Designing a minibinder against a bacterial PepSY domain-containing protein

The surface that the binder covered on this bacterial PepSY domain-containing protein had three parts: a greasy N-terminal helix, a middle patch where arginines lay among nonpolar side chains, and a hydrophobic pocket edged by loops. All structures and binding outcomes here came from computation, and none was measured.

Target sequence: MKHAVAVLAALLLHPSISCADDAWRITTRGYGPIRAGMTPAEAARLMGTRLKTFEDRPMDAFCDDLSPEKGFEGVSLMVQNGRITRVVLSKPTARTLSGIQVGDSTARLKQVFGARLEIQPHKYDDDGFYYFVWEQGKRFGVKFEIGGNRVTEIYAGDESIRYVEGCS

Starting binder sequence: MEEEILSVFKGIVSEEDLEELKKLFEEAEKEAGKENPEKVIEVFVDKIAEKYTGLSDEQKEKLYRKLMVTLGLYMDKLDDKYIV

The predicted pose of the binder on its target:
């Protein structure tokens, strides 16, 4: 009984989940505690909200995109065969560990990452680019989608970050 | 990993409670395997809930989320491949 009170006091003294505002960073493996390889149920548990498809249609078993029903503006998750493969940020709601966010310039990316950048022309936008930063072996990484010399989206996860069309 | 996870409780619980939590964490590592850190956290939280029977399901979930956020930070900083 006394030990339960002490552990409960620890939980009550810390603002619940407030470290998500400071602690959830974009990495090569995902976004905060959300990581490639998790199930949607595990991610929903960590985010504290239901994950839904566009217009709440039934989820495709092979590939789909899920969004949190509440909070996490601009965050979506790609799910393939029941596992999250990447997290996508379309708004400056989070930063990488080095501080990069949506809206940052390509000059900033080159300054921060230098030779680590793998730059590819955008498939459909003649003035657009994809900037990749990979782990060794290229199993996990980050893709920065570039338009107008600015980061428009950030993708983090496994090899699926290479996909241009999403699940299409 | 043990030191980082237990730091959540350091300065908040007594040293005696911290030693008990360390024991539960080491038991969780043995049961789940050190190679499965997400499972270690899940088992650790289950052992805490078994030991400290006054925790509600909601409090157990808050603890789990707190520890999983902490684990994510540890793993992100430990990744020797590089930082993005």
């Amino acid at each position: 009984m006394k030990h339960a009170v002490a552990v409960l006091a620890a939980l009550l003294l810390h603002p619940s989940i407030s470290c998500a505002d400071d602690a959830w960073r974009i990495t090569t493996r995902g976004y905060g505690p959300i990581r490639a390889g998790m199930t949607p149920a595990e991610a929903a548990r960590l985010m504290g909200t239901r994950l839904k498809t566009f217009e709440d249609r039934p989820m495709d078993a092979f590939c789909d995109d899920l969004s949190p029903e509440k909070g996490f503006e601009g965050v979506s998750l790609m799910v393939q065969n029941g596992r999250i493969t990447r997290v996508v940020l379309s708004k400056p709601t989070a930063r990488t560990l080095s501080g990069i966010q949506v809206g940052d310039s390509t000059a900033r990316l080159k300054q921060v990452f230098g030779a680590r950048l793998e730059i590819q022309p955008h498939k459909y936008d003649d003035d657009g680019f994809y900037y990749f930063v990979w782990e060794q072996g290229k199993r996990f990484g980050v893709k920065f989608e570039i338009g107008g010399n600015r980061v428009t989206e950030i993708y983090a996860g496994d090899e699926s970050i290479r996909y241009v069309e999403g699940c299409s | 990993m043990e030191e980082e996870i237990l730091s959540v409780f350091k300065g908040i619980v007594s040293e005696e409670d911290l030693e008990e939590l360390k024991k539960l964490f080491e038991e969780a590592e043995k049961e789940a395997g050190k190679e499965n850190p997400e499972k270690v956290i899940e088992v650790f939280v289950d052992k805490i809930a078994e030991k400290y029977t006054g925790l509600s399901d909601e409090q157990k979930e808050k603890l789990y989320r707190k520890l999983m956020v902490t684990l994510g930070l540890y793993m992100d900083k430990l990744d020797d491949k590089y930082i993005v």

The 84-residue binder laid its fourth helix across the middle patch and set its last residue, Val84, in the pocket. Each mutant was built from the best design so far, called the parent, and compared with it.

When Lys62 to Arg and Tyr82 to Ile were introduced, predicted binding was essentially unchanged, and the starting design remained the parent. In the binder's fourth helix, Lys62 had no stable partner, and arginine only grazed target Leu12. In the tail, Tyr82 had rested against target Glu135, whereas isoleucine brushed that residue and its surroundings. Neither new side chain made a firm contact.

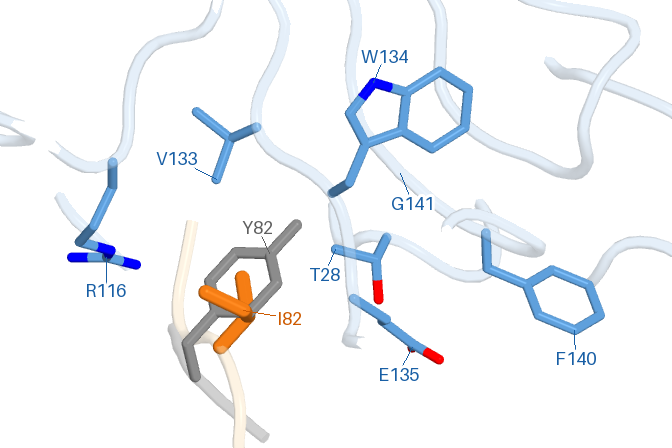
Binder Tyr82 to Ile near target Thr28, Arg116 and Glu135, with the old side chain gray, the new one orange and target residues blue. Throughout, dashed lines are the polar contacts of just the one model drawn; the text counts only contacts that most of the models share.

The mutant with Ile12 to Asp, Glu42 to Arg and Met75 to Gln had far lower predicted affinity and was dropped. It could not be placed reliably on the target, so only the parent's contacts offered clues. Binder Ile12, in a loop, had lain against target Ala10 and His14, while binder Glu42 and Met75 had skimmed target Arg45 and Arg35, respectively. An acid beside the greasy helix, or one arginine facing another, may have been costly.

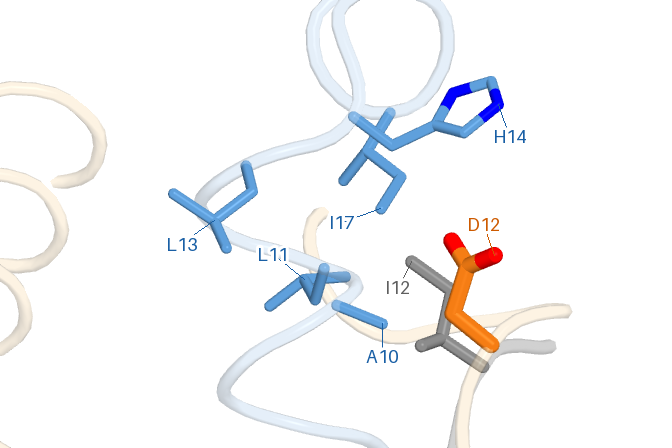
Binder Ile12 to Asp beside target Ala10, Leu13 and His14.

With Ile83 to Val and Val84 to Leu, the binder was predicted to hold the target more loosely, and the parent stayed. Binder Ile83 had leaned on target Leu97, and Val84 had nestled among target Phe113, Val133 and Val142. The new pose was uncertain, but the longer leucine may have fitted the pocket poorly despite its similar chemistry.

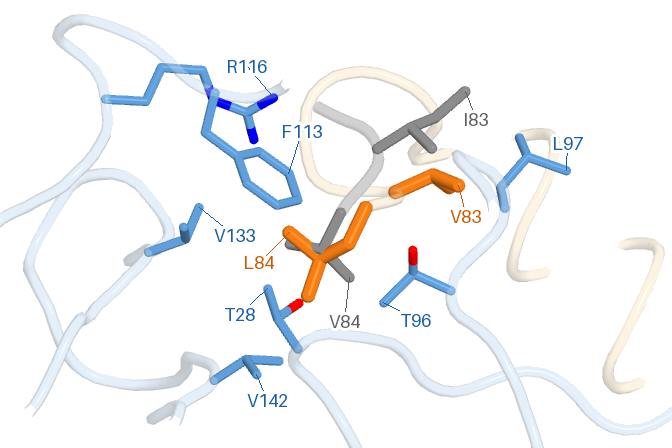
Binder Ile83 to Val and Val84 to Leu among target Leu97, Phe113, Val133 and Val142.

The calculation for Val69 to Ala, Thr70 to Val and Ile83 to Phe gave tighter binding, and this mutant became the parent. Binder Phe83 kept the contact with target Leu97 and the backbone hydrogen bond to target Arg116, and also reached target Ser98. In the fourth helix, Ala69 gave up most of valine's packing against target Trp24 and Pro33, while position 70 still lacked a steady partner. The broad aromatic ring plausibly helped, though no mutation was tested alone.

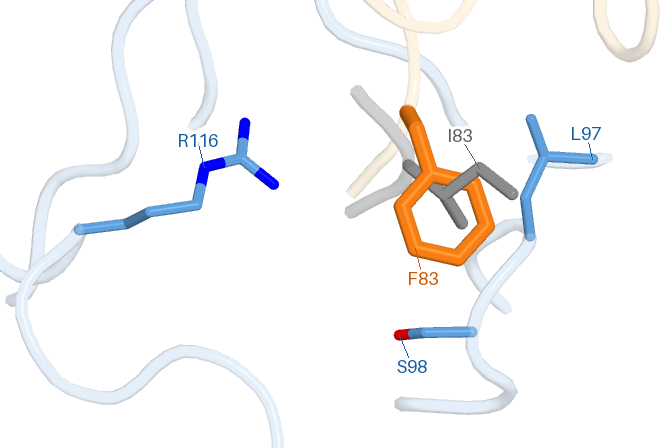
Binder Ile83 to Phe beside target Leu97, Ser98 and Arg116.

The predicted effect of Ile12 to Gln with Arg65 to Lys was to weaken binding greatly, so neither was kept. Binder Ile12 had touched target Ala9, Ala10 and Leu13, and Arg65, in the fourth helix, had lain along target Leu46 and Gly48. No dependable pose emerged, but polar glutamine and the loss of arginine's flat end group could each have spoiled packing.

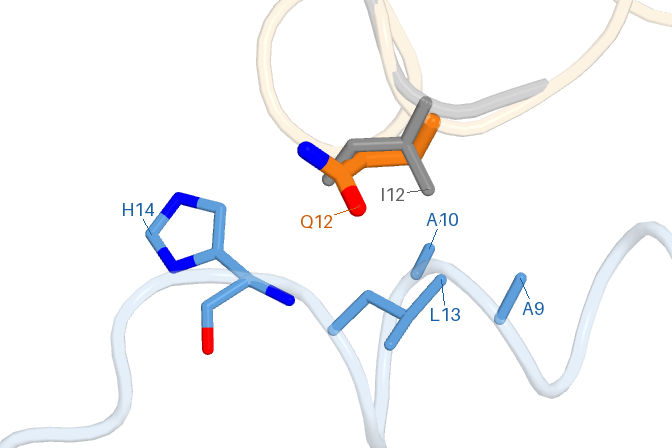
Binder Ile12 to Gln, laid onto the parent's pose, near target Ala9, Ala10 and Leu13.

When Val13 to Ser, Leu63 to Tyr and Phe83 to Leu entered the parent, modelled binding fell sharply, and the mutant was set aside. The original side chains had met target Ala6, Leu11 and Leu97, respectively. Changing polarity or shape at all these nonpolar contacts probably loosened the fit, although the new arrangement was unresolved.

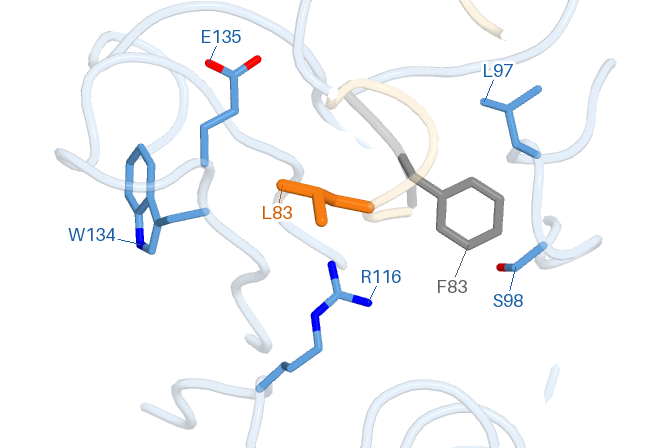
Binder Phe83 to Leu near target Leu97, Ser98 and Arg116.

The mutant carrying Gly54 to Asp, Ala69 back to Val and Val84 to Ala had much lower computed affinity and was discarded. Binder Gly54, in a loop, had only grazed target Ala4, and valine at 69 had been accommodated before. Suspicion therefore fell on alanine leaving the target's pocket underfilled, though there was no trustworthy pose to confirm it.

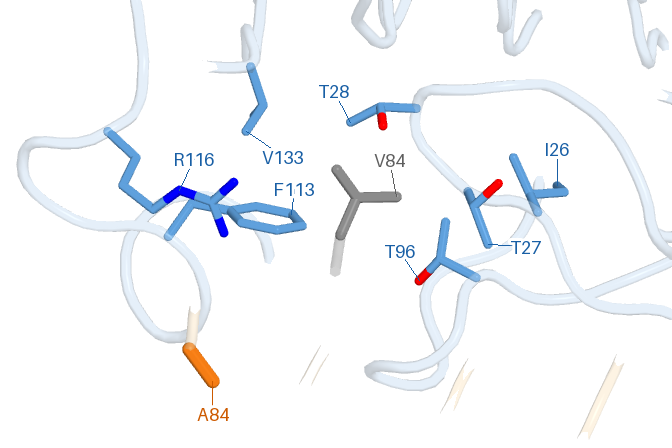
Binder Val84 to Ala, laid onto the parent's pose, among target Thr27, Thr96, Phe113 and Val133.

With Glu20 to Phe, Tyr82 to Phe and Phe83 to Met, the binder was expected to bind more loosely, and the parent stood. Binder Glu20, in the second helix, had scarcely reached target Lys2, but Tyr82 had rested on target Thr27 and Arg29, and Phe83 on target Leu97 and Ser98. The mutant's placement was doubtful; losing a hydroxyl at 82 or a ring at 83 may have unsettled the tail.

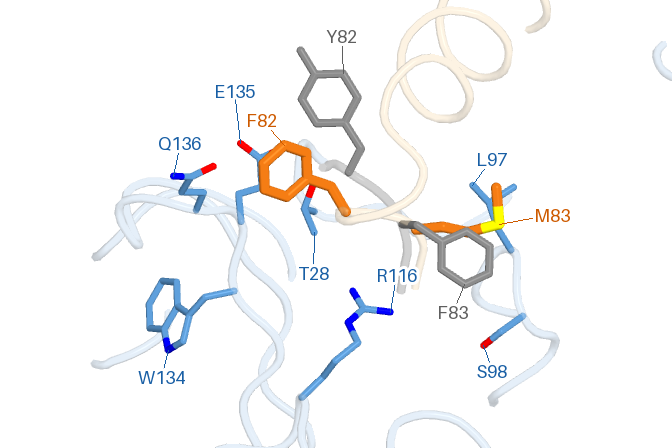
Binder Tyr82 to Phe and Phe83 to Met near target Thr28, Leu97, Ser98 and Glu135.

Computation for Arg65 to His and Lys81 to Asp gave far weaker binding, and both were dropped. Binder Lys81, in the tail, had sat near the like charge of target Arg29, so an acid there looked reasonable. Perhaps the shorter histidine could not replace binder Arg65 along target Leu46 and Gly48, but no clear pose was available to check.

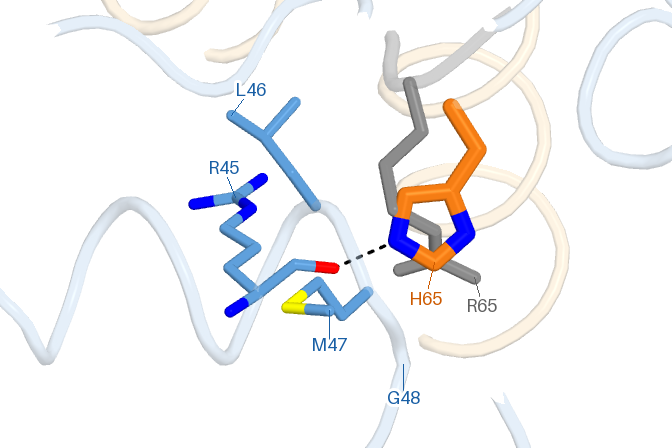
Binder Arg65 to His beside target Arg45, Leu46 and Gly48.

What Glu42 to Ala and Lys51 to Phe did to predicted binding was weaken it severely, leaving the parent in place. Both lay in the binder's third helix, where Glu42 had formed a salt bridge with target Arg45 and Lys51 a backbone hydrogen bond with target Lys2. The mutant's geometry was uncertain, but alanine cannot make that bridge, which may explain part of the loss.

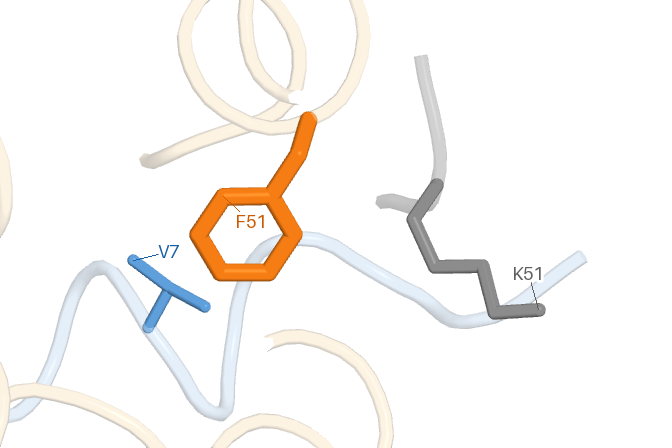
Binder Lys51 to Phe, laid onto the parent's pose, near target Val7.

When Ile12 to Lys and Leu73 to Ser were introduced, predicted binding improved, and both were carried forward. In the binder's fourth helix, Leu73 had leaned on target Arg25, whereas serine hydrogen-bonded to the side chain and backbone of target Asp21. Binder Lys12 met target Ile17 in place of isoleucine's partners. The new hydrogen bonds may have outweighed salt bridges lost elsewhere to target Lys2, though the two mutations were never separated.

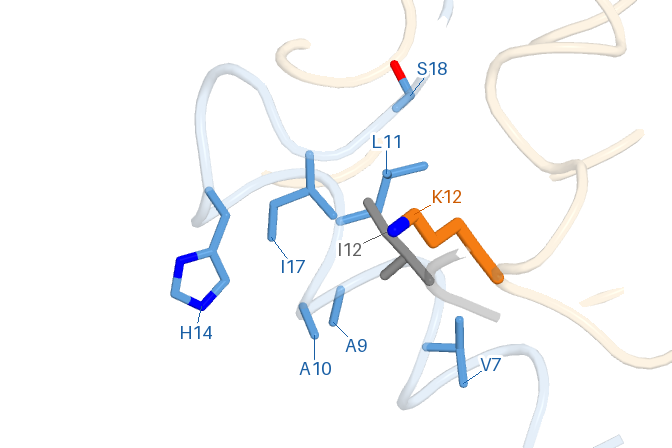
Binder Ile12 to Lys near target Ala9, Ala10, Leu11 and Ile17.

The mutant with Glu42 to Asp and Gly72 to Ala had higher predicted affinity and became the parent. Binder Asp42 preserved the salt bridge with target Arg45. Binder Gly72 had only brushed target Arg35, while alanine settled against target Pro33. An added methyl group can fill a small gap and steady a helix, so it was a plausible contributor alongside the shorter acid.

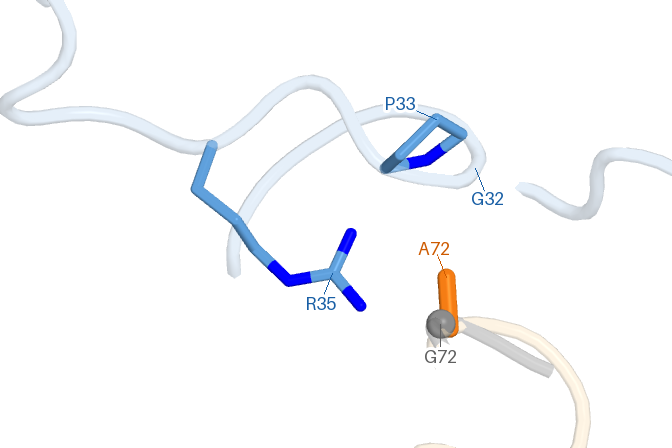
Binder Gly72 to Ala beside target Gly32, Pro33 and Arg35.

With Asp42 to Asn and Ala72 to Pro, the binder was predicted to grip far more loosely, and neither was retained. Neutral asparagine would forfeit the charge pairing with target Arg45, and proline could distort the binder's fourth helix where it met target Pro33. Without a credible pose, both explanations remained inferences.

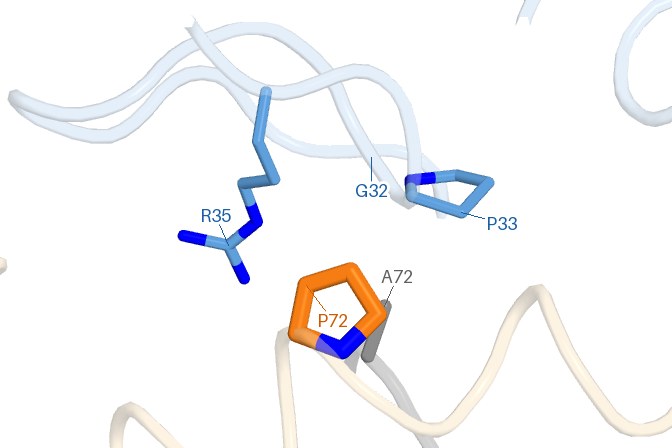
Binder Ala72 to Pro beside target Gly32, Pro33 and Arg35.

The calculation for Lys66 to Asn and Val84 to Ile gave much weaker binding, so the parent stayed. Binder Lys66, in the fourth helix, had formed a salt bridge with target Asp22, and asparagine found no lasting partner. Ile84 lost valine's pocket contacts and backbone hydrogen bonds, merely skimming target Leu97, Ser98 and Arg116. Even one extra carbon may have been too much for the pocket.

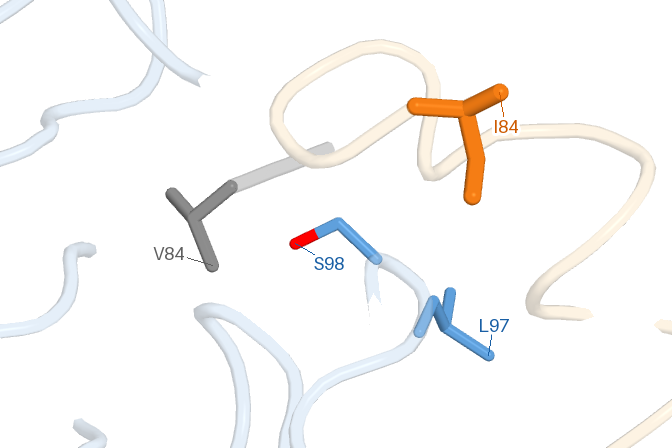
Binder Val84 to Ile near target Leu97 and Ser98, with the parent laid onto the mutant's pose.

The modelled effect of Lys12 to Glu and Tyr64 to Lys was a large loss of binding, and the pair was dropped. In this parent, binder Lys12 had rested on target Leu11, and Tyr64, in the fourth helix, on target Arg45 and Leu46. The pose was unresolved, but lysine at 64 would replace a ring with a positive charge beside arginine, and glutamate may have suited the greasy helix poorly.

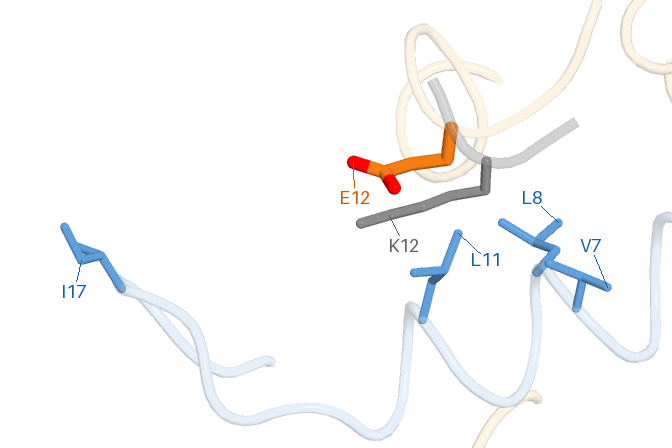
Binder Lys12 to Glu near target Val7, Leu8, Leu11 and Ile17.

When Glu4 to Asp, Ile48 to Glu and Tyr64 to Asn were introduced, predicted binding dropped steeply, and the parent was kept. Binder Glu4, in the first helix, had lightly touched target Ala20 and Asp21, and Ile48, in the third, target Leu8. The mutant could not be positioned with confidence. Asparagine probably could not cover target Arg45 and Leu46 as tyrosine had, and a charge at 48 might also have disturbed the binder's fold.

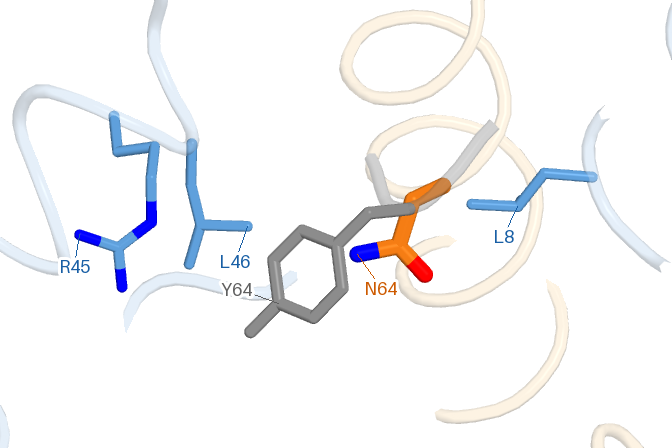
Binder Tyr64 to Asn near target Leu8, Arg45 and Leu46.

The mutant combining Asp76 to Glu, Lys77 to Gly and Tyr82 to Lys had far lower computed affinity and was set aside. The binder shifted, and its fourth helix lost the salt bridges from Asp76 to target Arg35 and from Lys77 to target Asp21. Lys82 lacked tyrosine's backbone hydrogen bond with target Thr28 and brought positive charge near target Arg29. Poorer charge matching probably contributed.

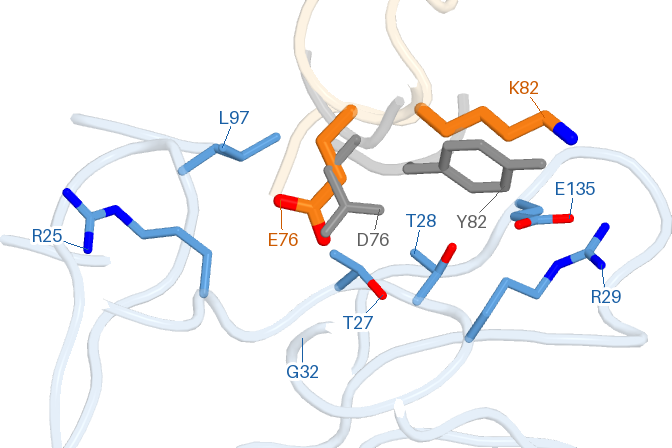
Binder Tyr82 to Lys and Asp76 to Glu near target Thr27, Arg29, Leu97 and Glu135.

With Phe9 to Ile and Val84 to Met, the binder was predicted to bind much more loosely, and both were rejected. The pose moved, and position 9, in the binder's first helix, traded target Leu8 for Leu11. Met84 only grazed target Leu97 and Phe113 and lacked valine's backbone hydrogen bonds, again suggesting a pocket with little spare room.

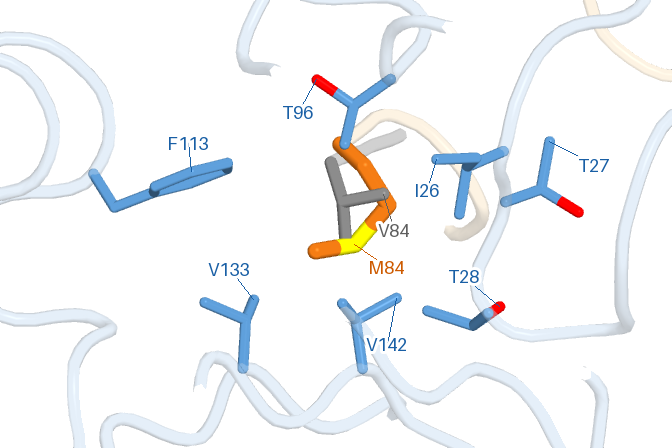
Binder Val84 to Met near target Thr96, Phe113, Val133 and Val142.

The best design overall carried Ile12 to Lys, Glu42 to Asp, Val69 to Ala, Thr70 to Val, Gly72 to Ala, Leu73 to Ser and Ile83 to Phe. Its predicted binding was far better than that of the starting design, and its interface was modelled with confidence.

Final binder sequence: MEEEILSVFKGKVSEEDLEELKKLFEEAEKEAGKENPEKVIDVFVDKIAEKYTGLSDEQKEKLYRKLMAVLASYMDKLDDKYFV

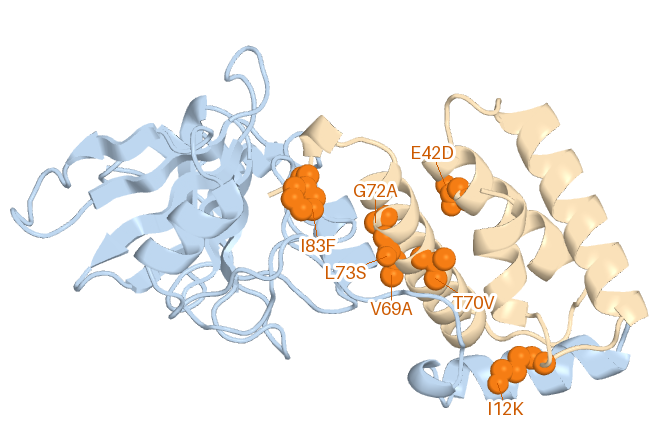
The whole final complex, with the target pale blue, the binder pale orange and side chains that differ from the start as orange spheres.

The predictions favored a binder tail with valine at 84 in the target's pocket, its backbone hydrogen-bonded to target Thr96, Leu97 and Ser98. Alanine, leucine, isoleucine and methionine there all appeared in poorer mutants, although always with other mutations. Phenylalanine was favored at 83, and tyrosine stayed at 82, though isoleucine had been tolerated there early on.

Across the middle patch, they favored binder Tyr64 and Arg65 over target Leu46, alanine at 72 against target Pro33, and a small hydrogen-bond donor at 73 for target Asp21. Charges were best matched: binder acids at 42 and 61 for target Arg45 and at 76 for target Arg35, and binder lysines at 66 and 77 for target Asp22 and Asp21. Against the greasy helix, they favored nonpolar surface from binder Phe9, Val13, Tyr52 and Leu63, with isoleucine or long-chained lysine at 12. The changes to avoid, as far as grouped mutations could show, were resizing Val84, replacing Tyr64 or Arg65, putting an acid or glutamine at 12, breaking the middle patch's salt bridges, and placing proline in the fourth helix.